Designing a nanobody against a Pseudomonas DUF7716 protein

The target is a DUF7716 domain-containing protein from Pseudomonas: MAEKKWGGEMVVYENLDILISEFKSLDKFGTLFVNRVQWARYPADAQIFLLVGDDELEDLNDQGCPVLAAENDAEYLLDVELFQSVVELQIEKMPDSAVSDFIFSINYYLENDDFYAPH

The starting nanobody, numbered sequentially along its chain: QVQLVESGGGLVQAGGSLRLSCAASGFTFKHAILHWYRQAPGKEREWVAAIRLGGGSTHYADSVKGRFTISRDNAKNTVYLQMNSLKPEDTAVYYCNVVIRSPKGPNEMYWGQGTQVTVSA

Backbone model:
């Protein structure tokens, strides 16, 4: 497992399933970015970009978006801490969740600013 | 309407301390990041520190790590920059900046007018 350095590196997850499989090890001080068209149409297959440190917080374009994210046509999705909370709650409520269940819970949070809690 | 008002700047001797404030209002904190930047005369603006307003996590430039602390007071909608062990090279105008992020819309970015910090030898 490669050691992450603060600044200068963006991590790319090829799809949501890979990101979820590693969710506990994600840097909780990081932020996730996606192409919003790909996320809306193909959320299970969209690449997810993780940025931390200087690359997320310092190196911003005129619109306040990290330059590395903008170069990949990616925009803010969710802070890692919030993503980890969404995934943990979904697993707690439905231990055999499929990718589609996680997509629902993530989108619920994005729409409602609140966690999905079946019941 | 988004408003950012910095205060707390002034003249201090090297080794001294100052606390800057940024009163921040008119936006939802959950997805926002507040930054401190500084600009010395004749130099480019330099990032100093950031705090995620939703979760409270913090990040610092190497040049200020261990000396500066960014924090927030939830009740007052105010972010602070506590600056200890000040050096003459910390002399600059300090600016508060907020990036308001939305998972459904574009980012919005706002700047305060700045507060002068002068550190004498």
């Amino acid at each position: 497992m490669a050691e992450k350095k603060w600044g200068g590196e963006m991590v790319v997850y090829e799809n949501l399933d890979i990101l979820i499989s590693e969710f506990k090890s994600l840097d909780k001080f990081g932020t996730l970015f996606v192409n919003r068209v790909q996320w809306a149409r193909y959320p299970a297959d969209a690449q997810i970009f993780l940025l931390v440190g200087d690359d997320e917080l310092e190196d911003l374009n005129d619109q306040g978006c990290p330059v590395l994210a903008a170069e990949n046509d990616a925009e803010y999705l969710l802070d890692v801490e919030l993503f980890q909370s969404v995934v943990e709650l979904q697993i707690e409520k439905m231990p055999d969740s499929a990718v589609s269940d996680f997509i629902f819970s993530i989108n619920y949070y994005l729409e409602n600013d609140d966690f999905y809690a079946p019941h | 309407q988004v408003q950012l008002v910095e205060s707390g700047g002034g003249l201090v001797q090297a080794g001294g301390s100052l606390r800057l404030s940024c009163a921040a209002s008119g936006f939802t904190f959950k997805h926002a990041i507040l930054h401190w930047y500084r600009q010395a005369p004749g130099k480019e603006r330099e990032w100093v520190a950031a705090i995620r307003l939703g979760g409270g996590s913090t990040h610092y430039a190497d040049s200020v790590k261990g000396r500066f602390t960014i924090s927030r007071d939830n009740a007052k909608n105010t972010v602070y920059l506590q600056m200890n062990s000040l050096k003459p090279e910390d002399t600059a105008v300090y600016y508060c900046n907020v990036v308001i992020r939305s998972p459904k819309g574009p980012n919005e970015m706002y700047w305060g007018q700045g507060t002068q910090v002068t550190v004498s030898a």

All structures and binding effects described here are computed by a model, not measured.

What do S57Y, H59Y and V99G do together? In the nanobody's CDR2, S57 rests on target F29 and H59 on target G53 and L57, while V99 in CDR3 meets target G64. Predicted binding is greatly reduced. The variant cannot be placed reliably on the target, leaving the cause unclear.

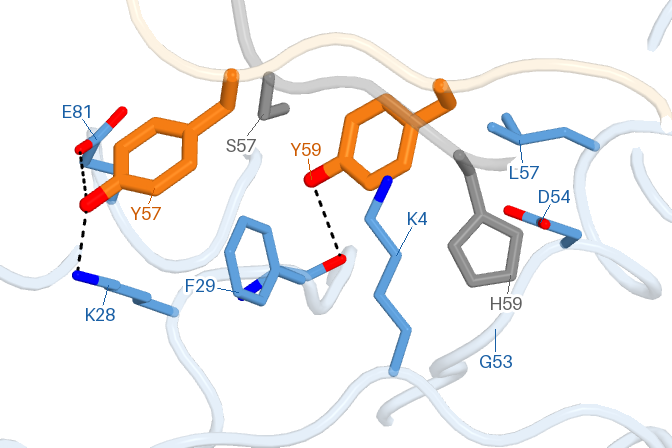
H59Y and S57Y near target F29, G53 and L57, with old side chains gray, new ones orange and target residues blue. In every panel, a dashed line is a polar contact in that particular model; only those that persist from model to model count as bonds in the text.

How about S57E, V99P and P103R? The first two change the same contacts with target F29 and G64. P103, in CDR3, lies against target Y76 and L110, and its backbone hydrogen-bonds to target R36. This variant is predicted to bind far worse than the start. No dependable structure emerges, and the three effects cannot be separated.

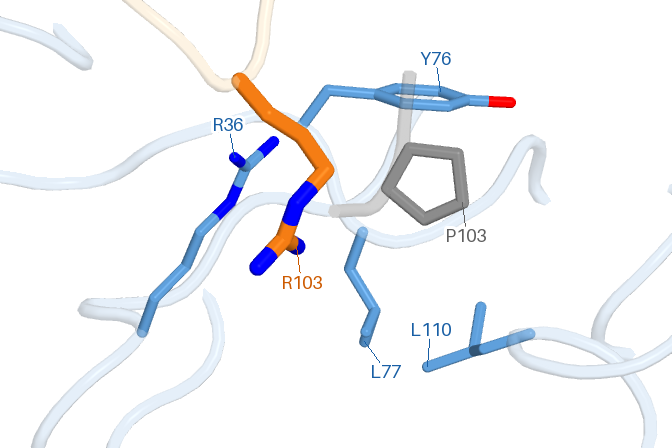
P103R, overlaid on the earlier pose, near target R36, Y76 and L110.

What does R52K change? The CDR2 arginine touches target F29, hydrogen-bonds to its backbone and forms a salt bridge with target E56. Predicted binding is improved, making this variant the incumbent, the best design so far. Lysine keeps both polar links and adds target partners: hydrogen bonds to T31 and the G30 backbone, packing against L57 and a salt bridge to D79. Its compact charged tip probably fits this acidic site better.

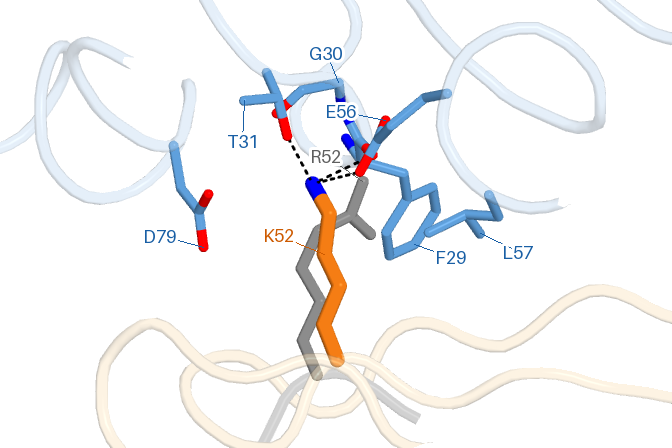
R52K among target F29, T31, E56 and D79.

With K52 in place, what follows from P103Y, which replaces the proline lying against target Y76 and L110? Predicted affinity is much lower than the incumbent's. With no trustworthy pose, contacts offer no explanation.

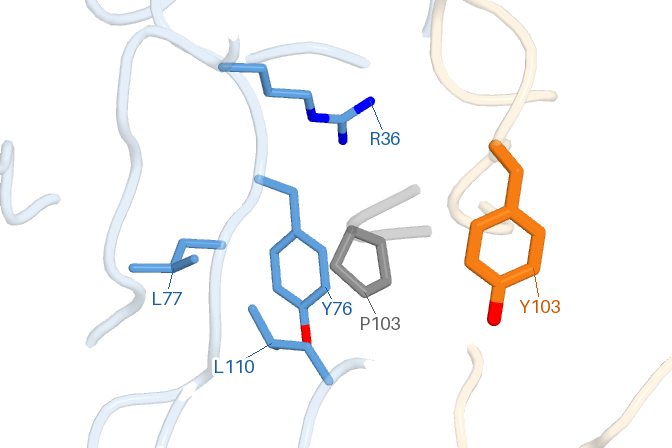
P103Y on the earlier pose, beside target R36, Y76 and L110.

And K104H? This CDR3 lysine only grazes target R36, L110 and E111. The mutation is expected to hurt badly, and the binding geometry becomes uncertain. Losing a positive charge near target E111 may contribute.

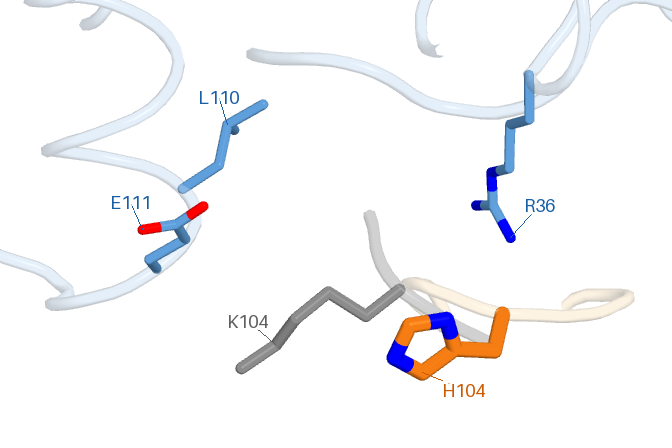
K104H, superposed on the earlier pose, near target R36, L110 and E111.

What is the effect of M109L, at a CDR3 methionine that brushes target N61, Q63 and G64? Predicted binding is sharply reduced. There is no reliable complex, and such light original contacts do not explain the drop.

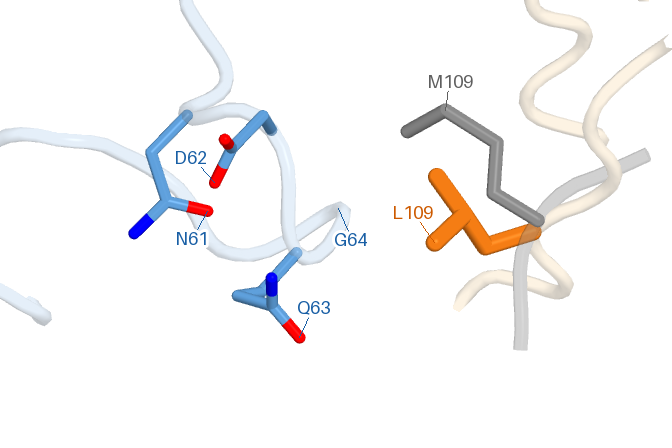
M109L beside target N61, Q63 and G64.

How do K52Y, S57V and R101Y fare? K52 pairs with target E56 and D79, and S57 touches target F29. R101, in CDR3, pairs with target D79, hydrogen-bonds to target T31 and leans on target Y76. The variant is predicted to bind much worse and has no credible pose. Removing two positive charges from an acidic patch is a plausible cause, though neither is isolated here.

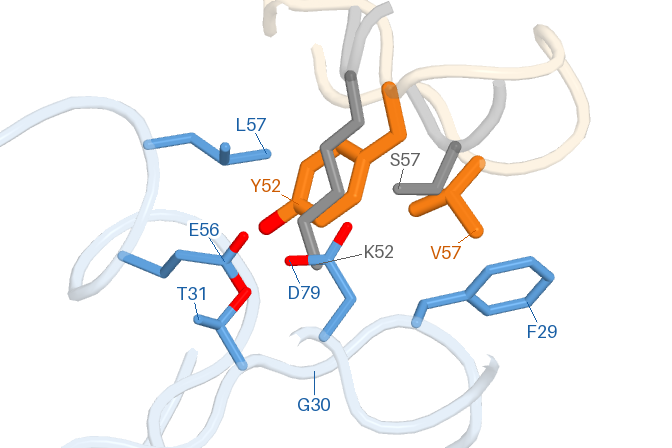
K52Y and S57V on the earlier pose, near target F29, E56 and D79.

What if S57N, P103Y and M109L come together? The old residues meet the target at F29, at R36, Y76 and L110, and faintly around Q63, respectively. Predicted affinity is higher, and all three join the incumbent. N57 stays on target F29, and L109 settles against target Q63 and G64. Y103 keeps target R36 and L110, leaves Y76 and gains a hydrogen bond to target E111. Since P103Y and M109L were each strongly unfavorable alone, the mutations seem to depend on one another in a way the contacts do not explain.

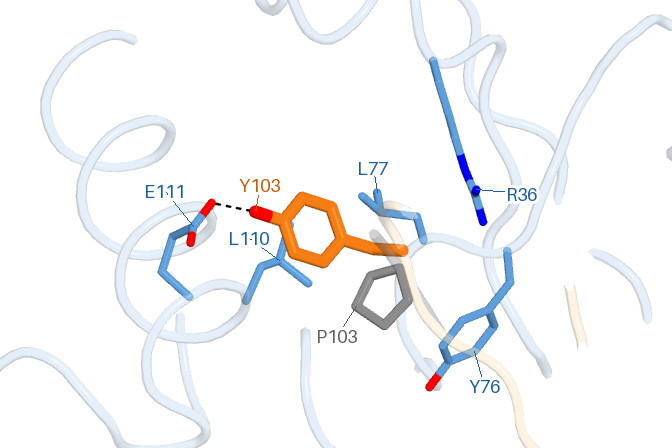
P103Y among target R36, L110 and E111.

Where do A50V, Y103E and G105E lead? A50 in CDR2 skims target L57, Y103 engages target L110 and E111, and the CDR3 backbone at 103 and 105 bonds to target R36. Predicted binding is greatly reduced, with no clear placement. The new glutamates might be repelled by target E111, although the valine could also matter.

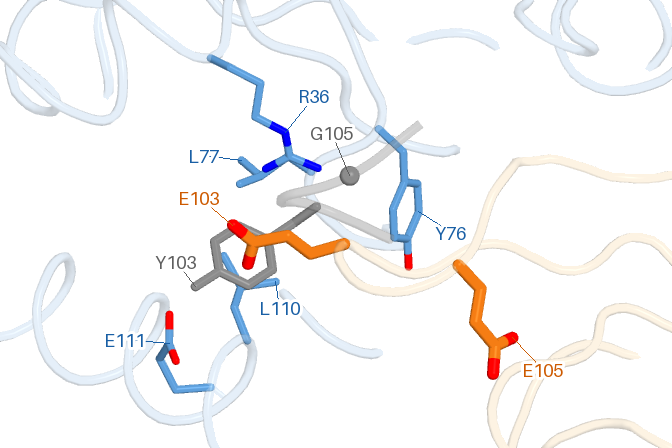
Y103E and G105E near target R36, L110 and E111.

What does K104S do, now that the incumbent's lysine forms a salt bridge with target E111? It is expected to hurt. Serine loses the bridge and only brushes target R36, which suggests, as histidine did, that positive charge is useful here.

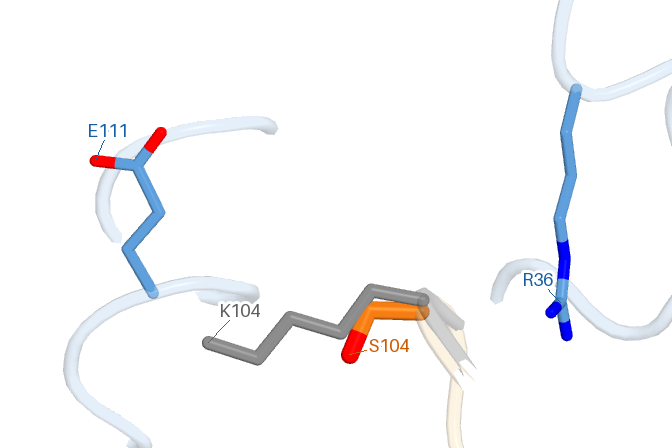
K104S with target R36 and E111.

What about R101S, at the arginine that lies on target Y76 and pairs with target D79? Predicted affinity is lower. Serine still reaches Y76, but the salt bridge is gone. CDR1 also rearranges: its H31 trades hydrogen bonds to target Y76 and D113 for one to D79, and its K30 releases the D113 backbone. The arginine probably both supplies charge and helps position the neighboring loop.

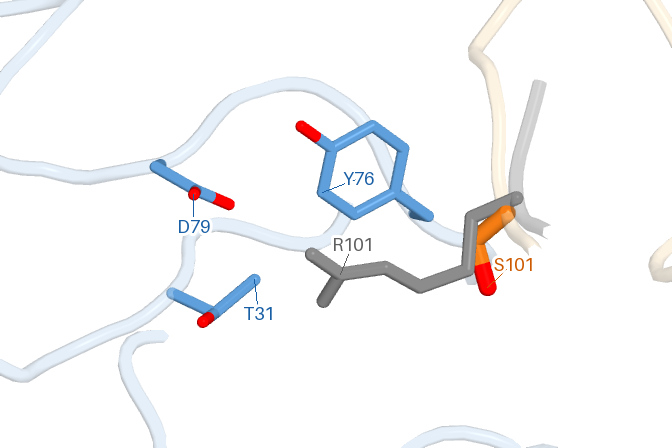
R101S beside target T31, Y76 and D79.

How does the combination of R101Y, Y103F and K104N compare? R101 pairs with target D79, while Y103 and K104 both bond to target E111. It is predicted to bind far worse. Y101 packs against target F33 and Y76, and F103 against target R36, W39, L77 and L110, but N104 makes little contact. All three polar links vanish, as do K52's bridge to target D79 and H59's bond to the target D54 backbone. Extra aromatic packing apparently cannot replace them.

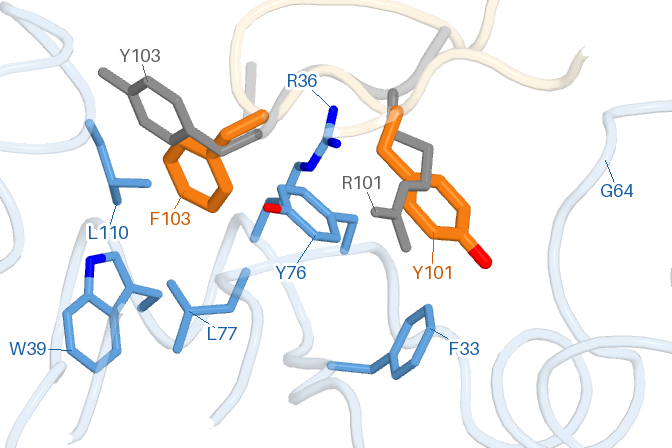
Y103F and R101Y among target F33, W39, Y76 and L110.

What comes of I33V with N57I? I33 in CDR1 contacts target L57, and the nanobody's N57 contacts target F29. Predicted binding is improved, and both mutations are carried forward. The partners stay the same. Isoleucine may suit the phenylalanine ring better than polar asparagine, but the smaller V33 could equally be responsible.

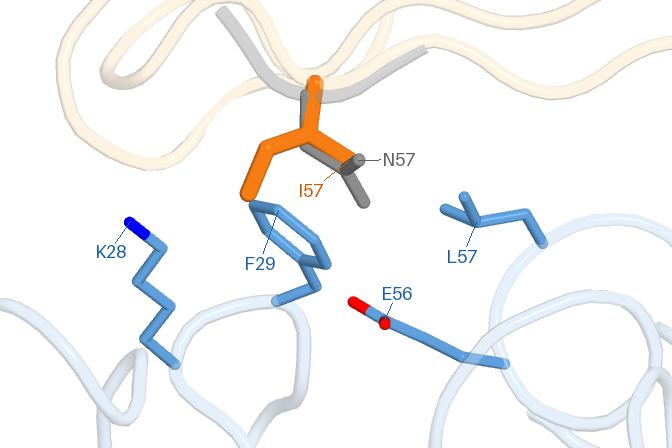
N57I near target K28, F29 and L57.

And H59T with G105W? H59 lies along target G53, D54 and L57, bonding to both the backbone and side chain of D54, while the G105 backbone bonds to target R36. The pair is expected to hurt. W105 keeps its bond, but T59 loses target G53 and the D54 backbone bond, and K52 loses target D79. Threonine's shorter reach may be the cost, though tryptophan's bulk cannot be excluded.

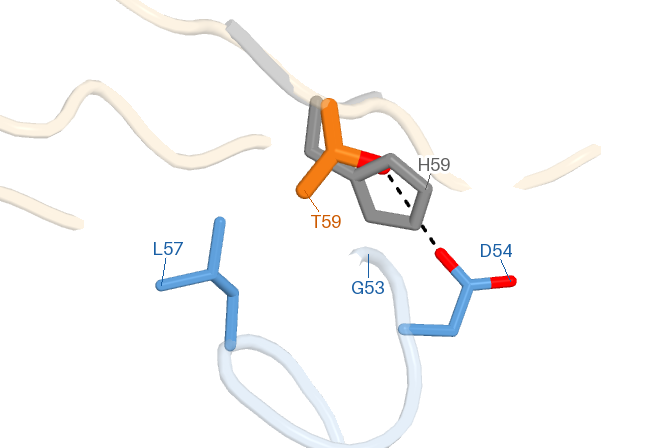
H59T against target G53, D54 and L57.

What happens with Y103H, where tyrosine touches target L110 and bonds to target R36 and E111? Predicted binding is essentially unchanged, so the incumbent keeps tyrosine. Histidine retains these partners and adds a bond to the L110 backbone. Either polar ring seems able to fill the role.

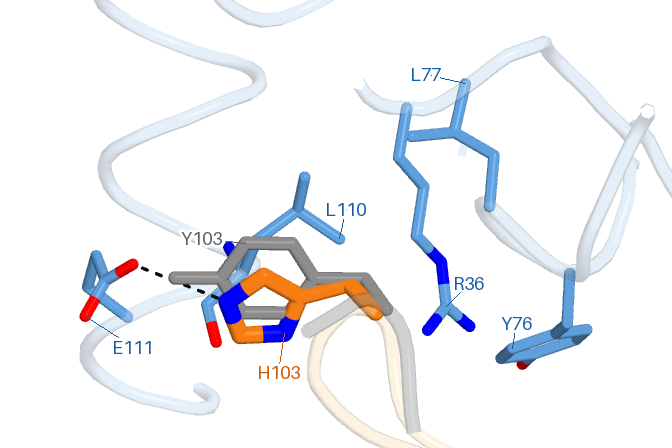
Y103H with target R36, L110 and E111.

How do I57T, Y103P and N107S play out? I57 sits on target F29, Y103 bonds to target R36 and E111, and N107 in CDR3 bonds to the target backbone at Q63 and G64. Predicted affinity is lower. T57 stays on F29 and P103 rests on target Y76 and L110, but the hydrogen bonds at 103 and 107 disappear. R101 also loses target D79, and L109 loses G64. These losses probably add up.

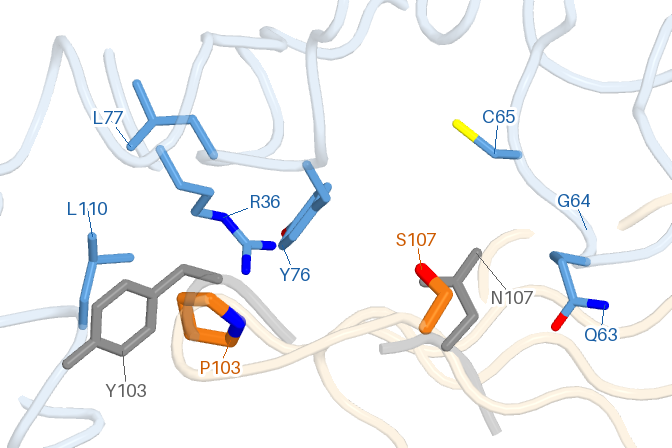
Y103P and N107S near target R36, Q63, G64 and L110.

What does V99I do at the contact with target G64? Predicted binding is about the same, and valine stays. Isoleucine touches the same glycine, and Y103 gains some packing on target R36, apparently to little effect.

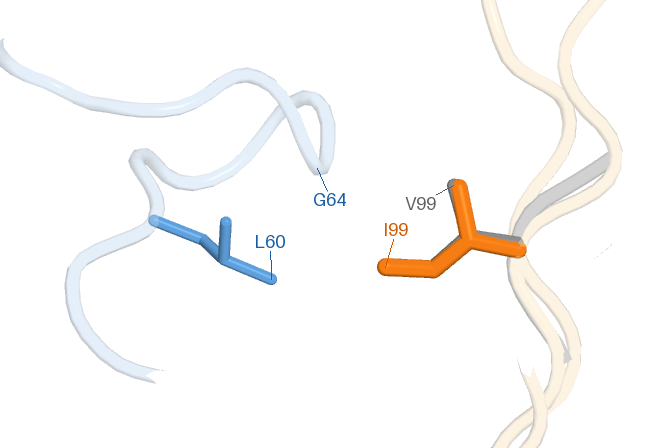
V99I beside target L60 and G64.

What about S102A with G105D, at two CDR3 residues whose backbones hydrogen-bond to target R36? The variant is predicted to bind much worse, and its position on the target is unresolved. The substitutions may disturb the loop shape that presents those backbone groups, but neither is tested alone.

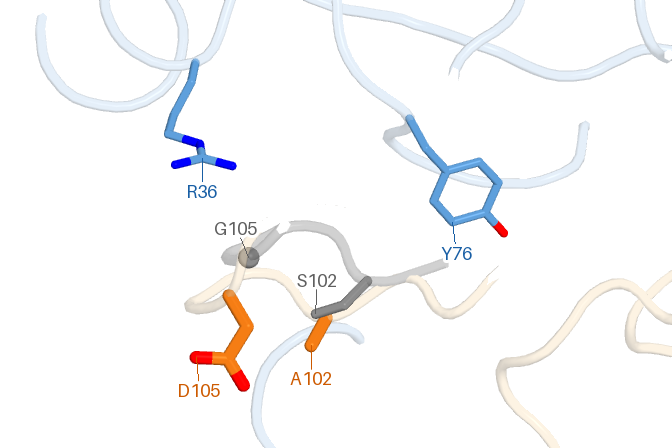
S102A and G105D near target R36 and Y76.

Which design comes out best overall? It carries I33V, R52K, S57I, P103Y and M109L, has a confidently modelled interface, and is predicted to bind far better than the start.

Its sequence is: QVQLVESGGGLVQAGGSLRLSCAASGFTFKHAVLHWYRQAPGKEREWVAAIKLGGGITHYADSVKGRFTISRDNAKNTVYLQMNSLKPEDTAVYYCNVVIRSYKGPNELYWGQGTQVTVSA

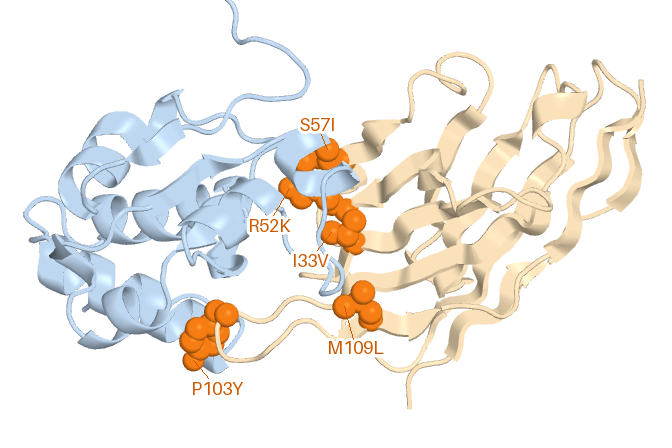
The final complex, with the target pale blue, the nanobody pale orange and side chains that differ from the start as orange spheres.

What does this target want from a binder? The predictions favor positive side chains facing its acids: K52 and R101 at target E56 and D79, and K104 at target E111. They favor hydrogen-bonding groups around these, with H59 at target D54, tyrosine or histidine at 103 reaching target E111, and N107 at the target's Q63 and G64 backbone. The nanobody backbone at 102, 103 and 105 holds target R36, while K30 and H31 reach target D113. Modest hydrophobic residues complete the best design: V33 on target L57, I57 on target F29, and V99 and L109 on target G64.

The predictions argue against removing those positive charges or trading polar links for aromatic bulk. Acids at 103 or 105 and glycine or proline at 99 also look risky, though they appear only in combinations. Y103 and L109 are favored only in the company of other mutations, so neither should be assumed to help alone.